The target is a NUDIX hydrolase from an unclassified Caudoviricetes virus. Its binding site combines an acidic helix, a hydrophobic patch and several loops.

Target sequence: MTKVAVAGVIVKDGRHVLLGKRIGGIIDGYYVLPGGKLEDEESLKECLIRETLEETHLELKNISTNIAYREPDIKGFRFLMIYFRADVVDADALVNSEPDKCEGWGWYDIHDLPSPCWDLDPIKQFYPSALIKKKAI

Starting antibody Fv: VH: QVQLVQSGAEVKKPGASVKVSCKAFGYSFTDYKIHWVRQAPGQGLEWVGWIFPRKGLTRYAQKFQGRVTMTRDTSISTAYMELSRLRSDDTAVYYCARFPTVGKEYIASWGQGTMVTVSS VL: DIQMTQSPSSVSASVGDRVTIACQASQYVDDDLNWYQQRPGKAPQLLIYKGSSLKSGVPSRFSGSGSGTDFTLTINSLQPEDFATYYCQQNYDAKLTFGGGTKLEIK

Computed backbone of the complex, before any changes:
């Protein structure tokens, strides 16, 4: 059965996107957007709000009406990932509520995103100018 | 050291309510979920729910939805679980727990358990 | 909700035996799977976290493997102190669930 997950391209100052570095699993060390599995009897936007609150304590505003999506296959498990863009009410309220799954959340310039980024393609769908940080080596 | 200390055993009649406390020591209380898990005599572990103390956000197992309320008092680093309309099959040891998190030690800390006996 | 199915529900074994306990999730749980040991009258104690990582102080005869939905706890060279009940537990979902437990008894 395909599982539905919802994630948010959450932005402050029109410029910085919220990303956290994943701990564990096949995407260990990747920067990811906040999000999670859609539960029964909630809308996609309700899922985004609930997951963002649970993971970061952030409240959202101006949640987009359009979406981006991906259909990853993870070890034979199919997912439909649905992405909204949103603004944050108070960026300073940020808390890492799941330290066993995420090293911490940060605000990253969309023109200088950290690498590797799991959710780069959906970020680019909302912000075509988004760029991965060039390594200084 | 992380430590969770629970209130003492309770004996209740069917239809009553019980409120169990869990006082946390040795860490930042508001930064981690407190889970409640029960175990009936001779039975397995059953998750009841969690509370995140900072804003009081809660999630409950479907089985307990409508009968359980989890709260906290951040000024004394204490979480509470209240179970209402008690039945004899609510007889169990109730644990509070902080489950594994990332850090220098991957810590799962359990309270000592609170026996709740429901009998007529 | 994610259902966790443990097998077997009990096992009789002798000191020195190799014991394998299986845990299957009804849905994908990544590596967010913990194993606990519970001795009679005691609170559970963490053995393995994130599917395969040994908690500090746990003997190396314990090992965990698996990801996604299928997980295994293995005890190599069973010792007398290992006779207990073992539980798997997923914390992938916000609503946690435990397996039904596996009681390990001395033969």
């Amino acid at each position: 059965m395909t599982k539905v997950a919802v994630a948010g391209v959450i932005v402050k100052d029109g410029r910085h996107v919220l990303l956290g570095k994943r701990i564990g699993g096949i995407i260990d060390g990747y920067y990811v957007l906040p999000g999670g599995k859609l539960e029964d009897e909630e809308s996609l936007k309700e899922c985004l709000i609930r997951e963002t609150l649970e993971e970061t304590h952030l409240e959202l505003k101006n949640i987009s009406t359009n979406i981006a999506y991906r259909e990853p296959d993870i070890k034979g498990f199919r997912f439909l990932m649905i992405y909204f863009r949103a603004d944050v009410v108070d960026a300073d309220a940020l808390v890492n509520s799941e330290p066993d799954k995420c090293e911490g959340w940060g605000w990253y310039d969309i023109h200088d995103l950290p690498s590797p980024c799991w959710d780069l393609d959906p970020i680019k769908q909302f912000y075509p100018s988004a760029l991965i940080k060039k390594k200084a080596i | 050291q992380v430590q969770l200390v629970q209130s003492g055993a309770e004996v209740k009649k069917p239809g009553a309510s019980v409120k169990v406390s869990c006082k946390a020591f040795g860490y930042s209380f508001t930064d981690y979920k407190i889970h409640w898990v029960r175990q009936a005599p001779g039975q397995g572990l059953e998750w009841v729910g969690w509370i995140f103390p900072r804003k009081g956000l809660t999630r409950y197992a479907q089985k307990f939805q409508g009968r359980v309320t989890m709260t906290r008092d951040t000024s004394i680093s204490t979480a509470y679980m209240e179970l209402s309309r008690l039945r004899s099959d609510d007889t169990a040891v109730y644990y509070c727990a902080r489950f594994p998190t990332v850090g220098k030690e991957y810590i799962a800390s359990w309270g000592q358990g609170t026996m709740v006996t429901v009998s007529s | 909700d994610i259902q966790m199915t443990q097998s077997p529900s009990s096992v009789s074994a002798s000191v020195g035996d190799r014991v394998t306990i299986a845990c299957q999730a009804s849905q994908y749980v990544d590596d967010d799977l913990n194993w606990y040991q519970q001795r009679p009258g005691k609170a559970p104690q963490l053995l393995i976290y994130k599917g395969s990582s040994l908690k500090s102080g746990v003997p190396s005869r314990f090992s965990g493997s698996g990801s996604g939905t299928d997980f295994t706890l293995t005890i190599n060279s069973l010792q007398p102190e290992d006779f207990a009940t073992y539980y798997c537990q997923q914390n992938y979902d916000a609503k946690l669930t435990f397996g039904g437990g596996t009681k390990l008894e001395i033969k």

HC and LC mark the binder's heavy and light chains, each numbered sequentially. All structures and outcomes here are model predictions, untested by experiment. Each step is compared with the baseline, the best design so far.

## Step 1: LC 91 and 92

Is predicted binding gained or reduced with serine in place of LC Asn91 and lysine in place of LC Tyr92?

Result: Greatly reduced. Both original backbones hydrogen-bond to target Lys101, and Asn91 also bonds to target Asp100. The variant cannot be placed reliably, leaving the cause unclear.

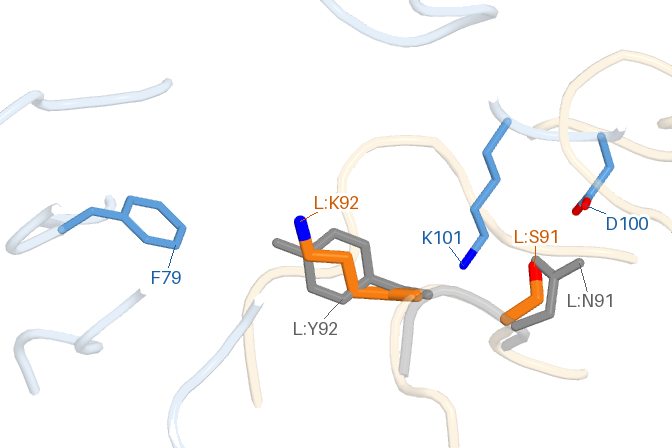
LC Ser91 and Lys92 overlaid on the earlier pose near target Asp100 and Lys101, with old side chains gray, new ones orange and target residues blue. Dashes in these pictures mark polar contacts in a single prediction; the text goes by what most predictions agree on, which may be fewer bonds.

## Step 2: LC 50 and 93

With valine in place of LC Lys50 and phenylalanine in place of LC Asp93, how well does the antibody bind?

Result: Much less well, the model predicts. Lys50 hydrogen-bonds to target Asp100's backbone, and Asp93 pairs with target Lys37. Hydrophobic side chains can do neither, though their placement is uncertain.

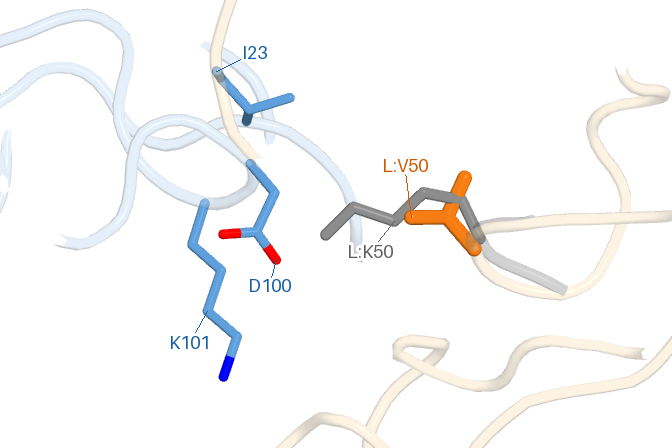
LC Val50 overlaid on the earlier pose near target Ile23, Asp100 and Lys101.

## Step 3: HC 59 and 102

Consider tyrosine in place of HC Arg59 and asparagine in place of HC Val102. Do they raise, lower or preserve predicted binding?

Result: They lower it sharply. No dependable pose emerges. Losing Arg59's salt bridges to target Glu39 and Glu54 may matter, as may losing Val102's packing against target Ile23 and Pro99.

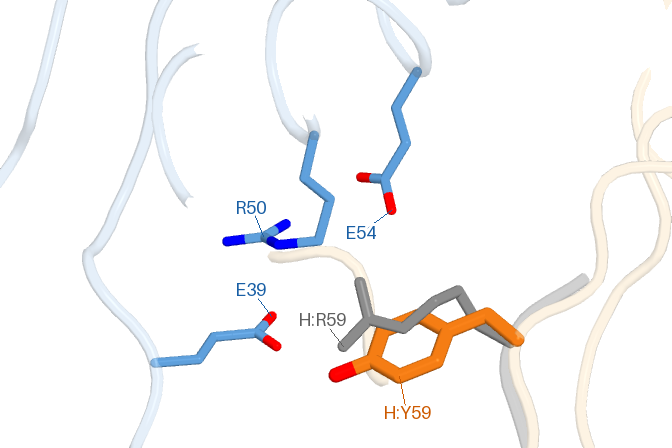
HC Tyr59 overlaid on the earlier pose near target Glu39, Arg50 and Glu54.

## Step 4: LC 27 and 94

Would you expect tryptophan in place of LC Gln27 and lysine in place of LC Ala94 to help engagement?

Result: Yes, they should help, and both join the baseline. Position 27 trades hydrogen bonds to target Lys3 and Lys37 for packing across Met1, Lys3, Phe77 and Phe79. Where alanine grazes target Glu54, lysine forms salt bridges with Glu51, Glu55 and Glu98. Each suits its surroundings, so either could be responsible.

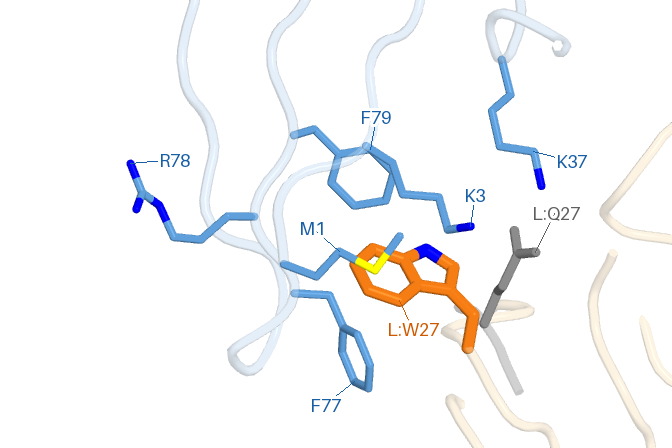
LC Trp27 beside target Met1, Lys3, Phe77 and Phe79.

## Step 5: LC 27 and 93

Do leucine in place of LC Trp27 and asparagine in place of LC Asp93 help or hurt?

Result: They hurt predicted binding badly. The swaps remove the ring lying against the target's phenylalanines and the charge pairing with its Lys37. Either loss could count, but the new geometry is unresolved.

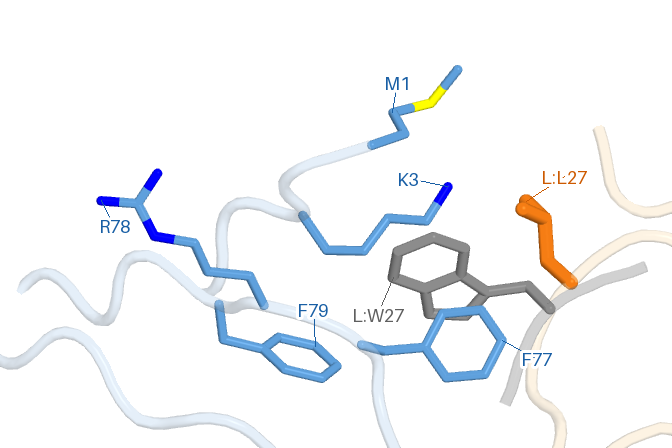
LC Leu27 with target Met1, Phe77 and Phe79.

## Step 6: LC 91 and 93

Is predicted binding gained or reduced with tryptophan in place of LC Asn91 and tyrosine in place of LC Asp93?

Result: Neither; it is about unchanged, so the baseline stays. Trp91 keeps the backbone bond to target Lys101. Packing replaces the hydrogen bond to target Asp100 and the salt bridge to target Lys37, perhaps compensating for them.

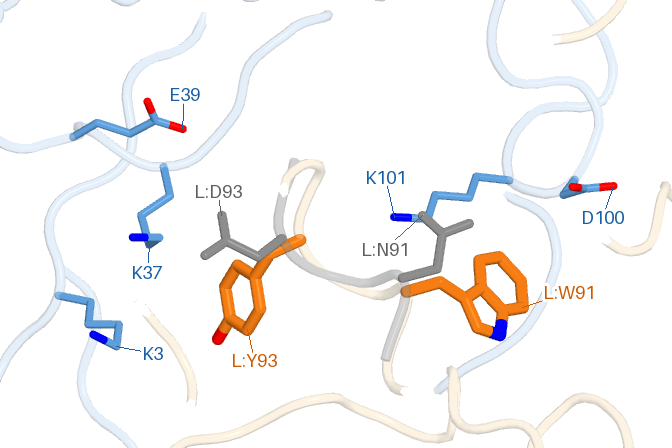
LC Trp91 and Tyr93 with target Lys37, Asp100 and Lys101.

## Step 7: HC 33 and LC 27

With asparagine in place of HC Lys33 and tyrosine in place of LC Trp27, how well does the antibody bind?

Result: About as well, by prediction, and neither swap is kept. Lys33's salt bridge to target Glu98 disappears. Tyr27 rests against target Lys3 and Lys37, while LC Tyr28 takes over target Phe79, possibly cushioning the change.

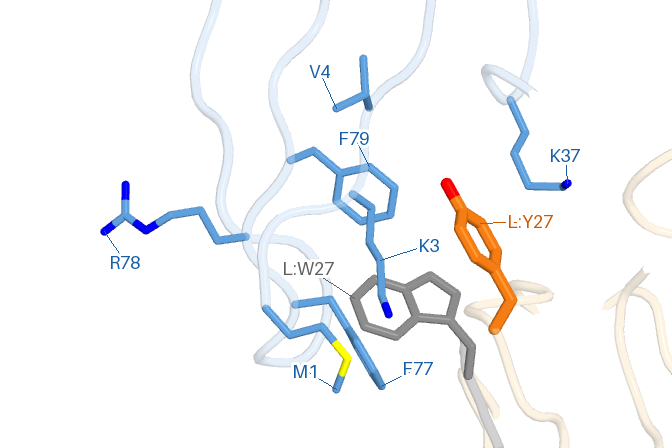
LC Tyr27 with target Lys3, Lys37 and Phe79.

## Step 8: HC 100 and 101

Consider glutamate in place of HC Pro100 and valine in place of HC Thr101. Do they raise, lower or preserve predicted binding?

Result: They raise it, and both carry forward. Valine extends threonine's packing from target Pro99 to Asp100, which also gains HC Tyr106 as a partner but loses HC Val102. Glu100 makes no lasting contact, though removing proline may let the loop resettle.

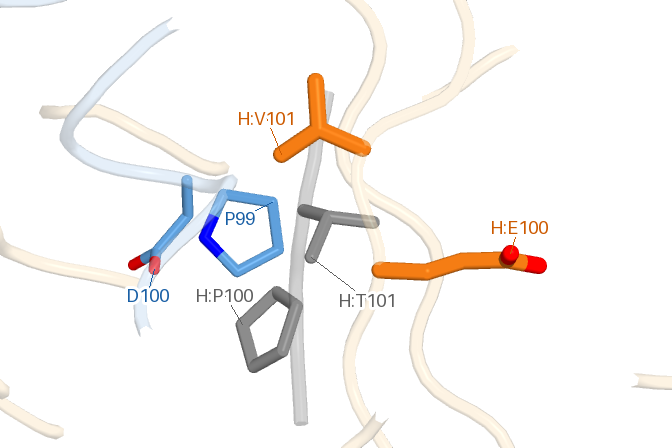
HC Glu100 and Val101 near target Pro99 and Asp100, with the old binder overlaid on the new pose.

## Step 9: HC 55 and 101

Would you expect methionine in place of HC Lys55 and threonine in place of HC Val101 to help engagement?

Result: No, they should hinder it. Methionine touches target Leu53 and His57 but loses lysine's hydrogen bond to the His57 backbone. Threonine keeps valine's contacts, though with a more polar surface.

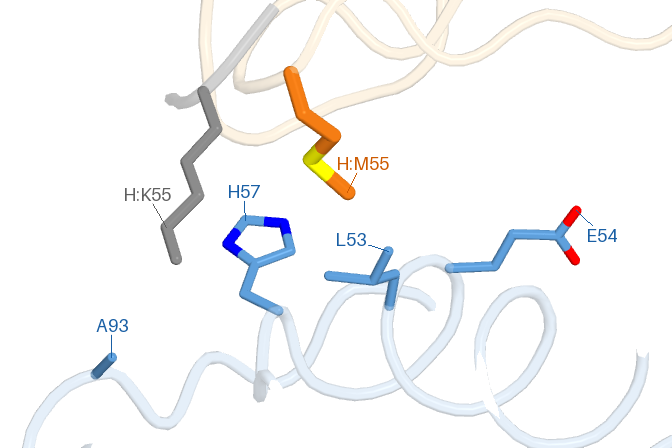
HC Met55 with target Leu53 and His57.

## Step 10: HC 57 and LC 27

Do tyrosine in place of HC Leu57 and methionine in place of LC Trp27 help or hurt?

Result: They hurt predicted binding severely. The model finds no trustworthy arrangement. Tyrosine might crowd leucine's spot against target Leu53 and His57, and methionine lacks tryptophan's broad aromatic face.

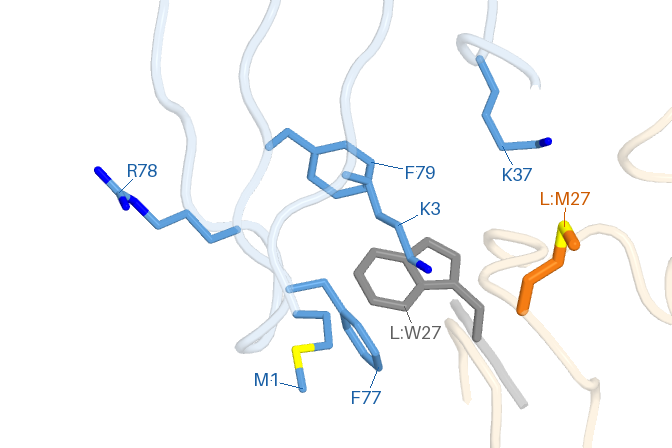
LC Met27 with target Met1, Phe77 and Phe79.

## Step 11: HC 55 and LC 27

Is predicted binding gained or reduced with arginine in place of HC Lys55 and glutamine in place of LC Trp27?

Result: Reduced. Arginine keeps lysine's contacts and adds a salt bridge to target Glu59. Glutamine regains its hydrogen bonds but gives up target Met1, Phe77 and Phe79, plausibly the greater loss.

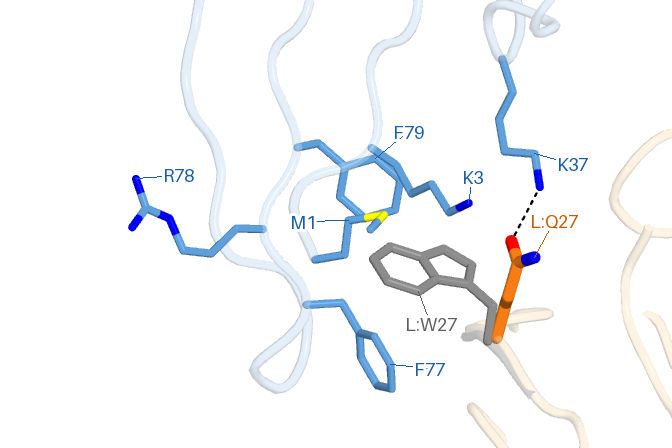
LC Gln27 with target Lys3, Lys37, Phe77 and Phe79.

## Step 12: HC 31 and 54

With asparagine in place of HC Asp31 and leucine in place of HC Arg54, how well does the antibody bind?

Result: Better, the model predicts, and this becomes the baseline. Position 31 has no stable contact either way, and leucine only brushes target His57 and Val95, where arginine packs. The contacts do not explain the gain.

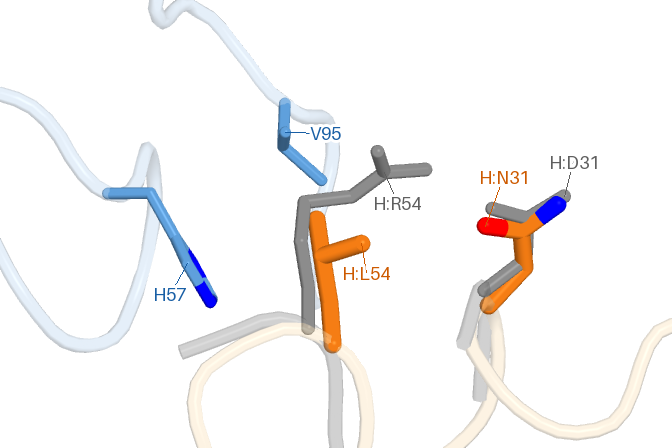
HC Asn31 and Leu54 with target His57 and Val95.

## Step 13: HC 55 and LC 91

Consider asparagine in place of HC Lys55 and lysine in place of LC Asn91. Do they raise, lower or preserve predicted binding?

Result: They lower it. Asn55 hydrogen-bonds to target His57, and Lys91 turns a hydrogen bond with target Asp100 into a salt bridge. However, LC Asp32 now sits near that same acid, and repulsion may offset these gains.

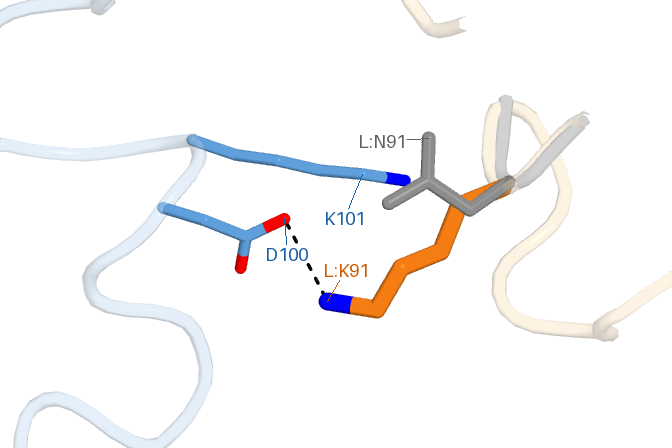
LC Lys91 with target Asp100 and Lys101.

## Step 14: HC 54 and LC 91

Would you expect lysine in place of both HC Leu54 and LC Asn91 to help engagement?

Result: No, it should hinder it. Lys54 restores packing against target His57 and Val95, and Lys91 again pairs with target Asp100, while LC Ser67 loses its bond to target Lys75. Stripping water from the added charges may cost more than their contacts repay.

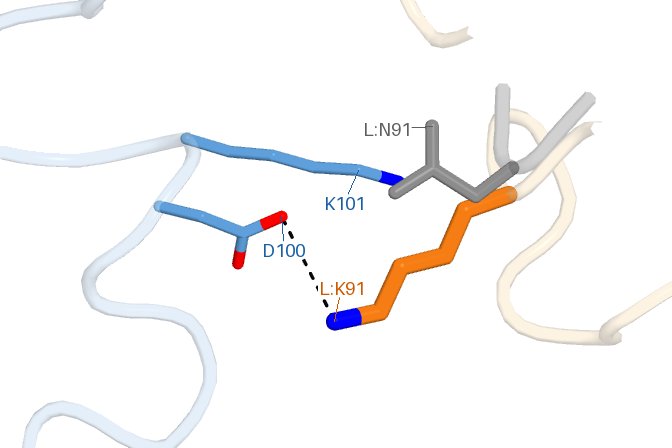
LC Lys91 beside target Asp100 and Lys101.

## Step 15: HC 52 and 55

Do leucine in place of HC Phe52 and asparagine in place of HC Lys55 help or hurt?

Result: They hurt predicted binding. Phenylalanine spans target His57, Val95 and Ser97, whereas the smaller leucine reaches only Ser97. Asn55's hydrogen bond to target His57 apparently cannot compensate.

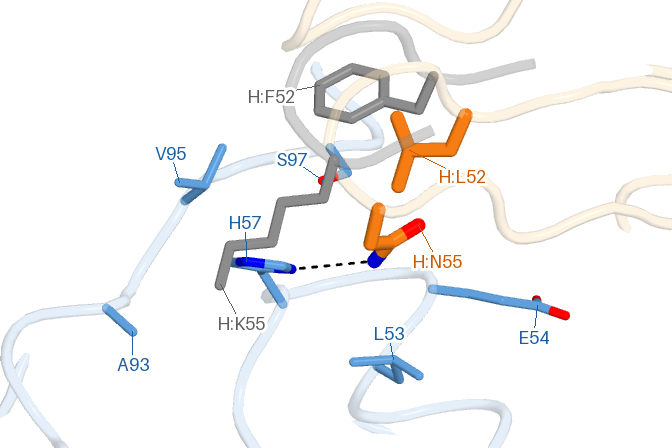
HC Leu52 and Asn55 with target His57, Val95 and Ser97.

## What the predictions favor

The best design carries LC Trp27 and Lys94 with HC Asn31, Leu54, Glu100 and Val101. It is predicted to be far better than the start, with moderate confidence in its interface.

Final sequence: VH: QVQLVQSGAEVKKPGASVKVSCKAFGYSFTNYKIHWVRQAPGQGLEWVGWIFPLKGLTRYAQKFQGRVTMTRDTSISTAYMELSRLRSDDTAVYYCARFEVVGKEYIASWGQGTMVTVSS VL: DIQMTQSPSSVSASVGDRVTIACQASWYVDDDLNWYQQRPGKAPQLLIYKGSSLKSGVPSRFSGSGSGTDFTLTINSLQPEDFATYYCQQNYDKKLTFGGGTKLEIK

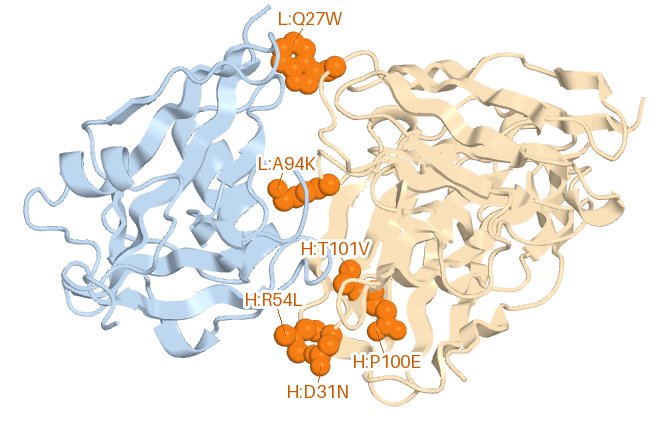
The final complex, with the target pale blue, the binder pale orange and changed side chains as orange spheres.

Because swaps come in pairs, preferences at single positions are inferences. The predictions favor an aromatic at LC 27 beside the target's hydrophobic patch, and positive charges at LC 94 and HC 59 facing its glutamates. They also favor HC Phe52 and Lys55 against target His57, HC Val101 against target Asp100, and backbone bonds from LC 91 and 92 to target Lys101.

They argue against non-aromatic residues at LC 27, lysine at LC 91 and replacing HC Lys55, even when a swap offers a new salt bridge or hydrogen bond.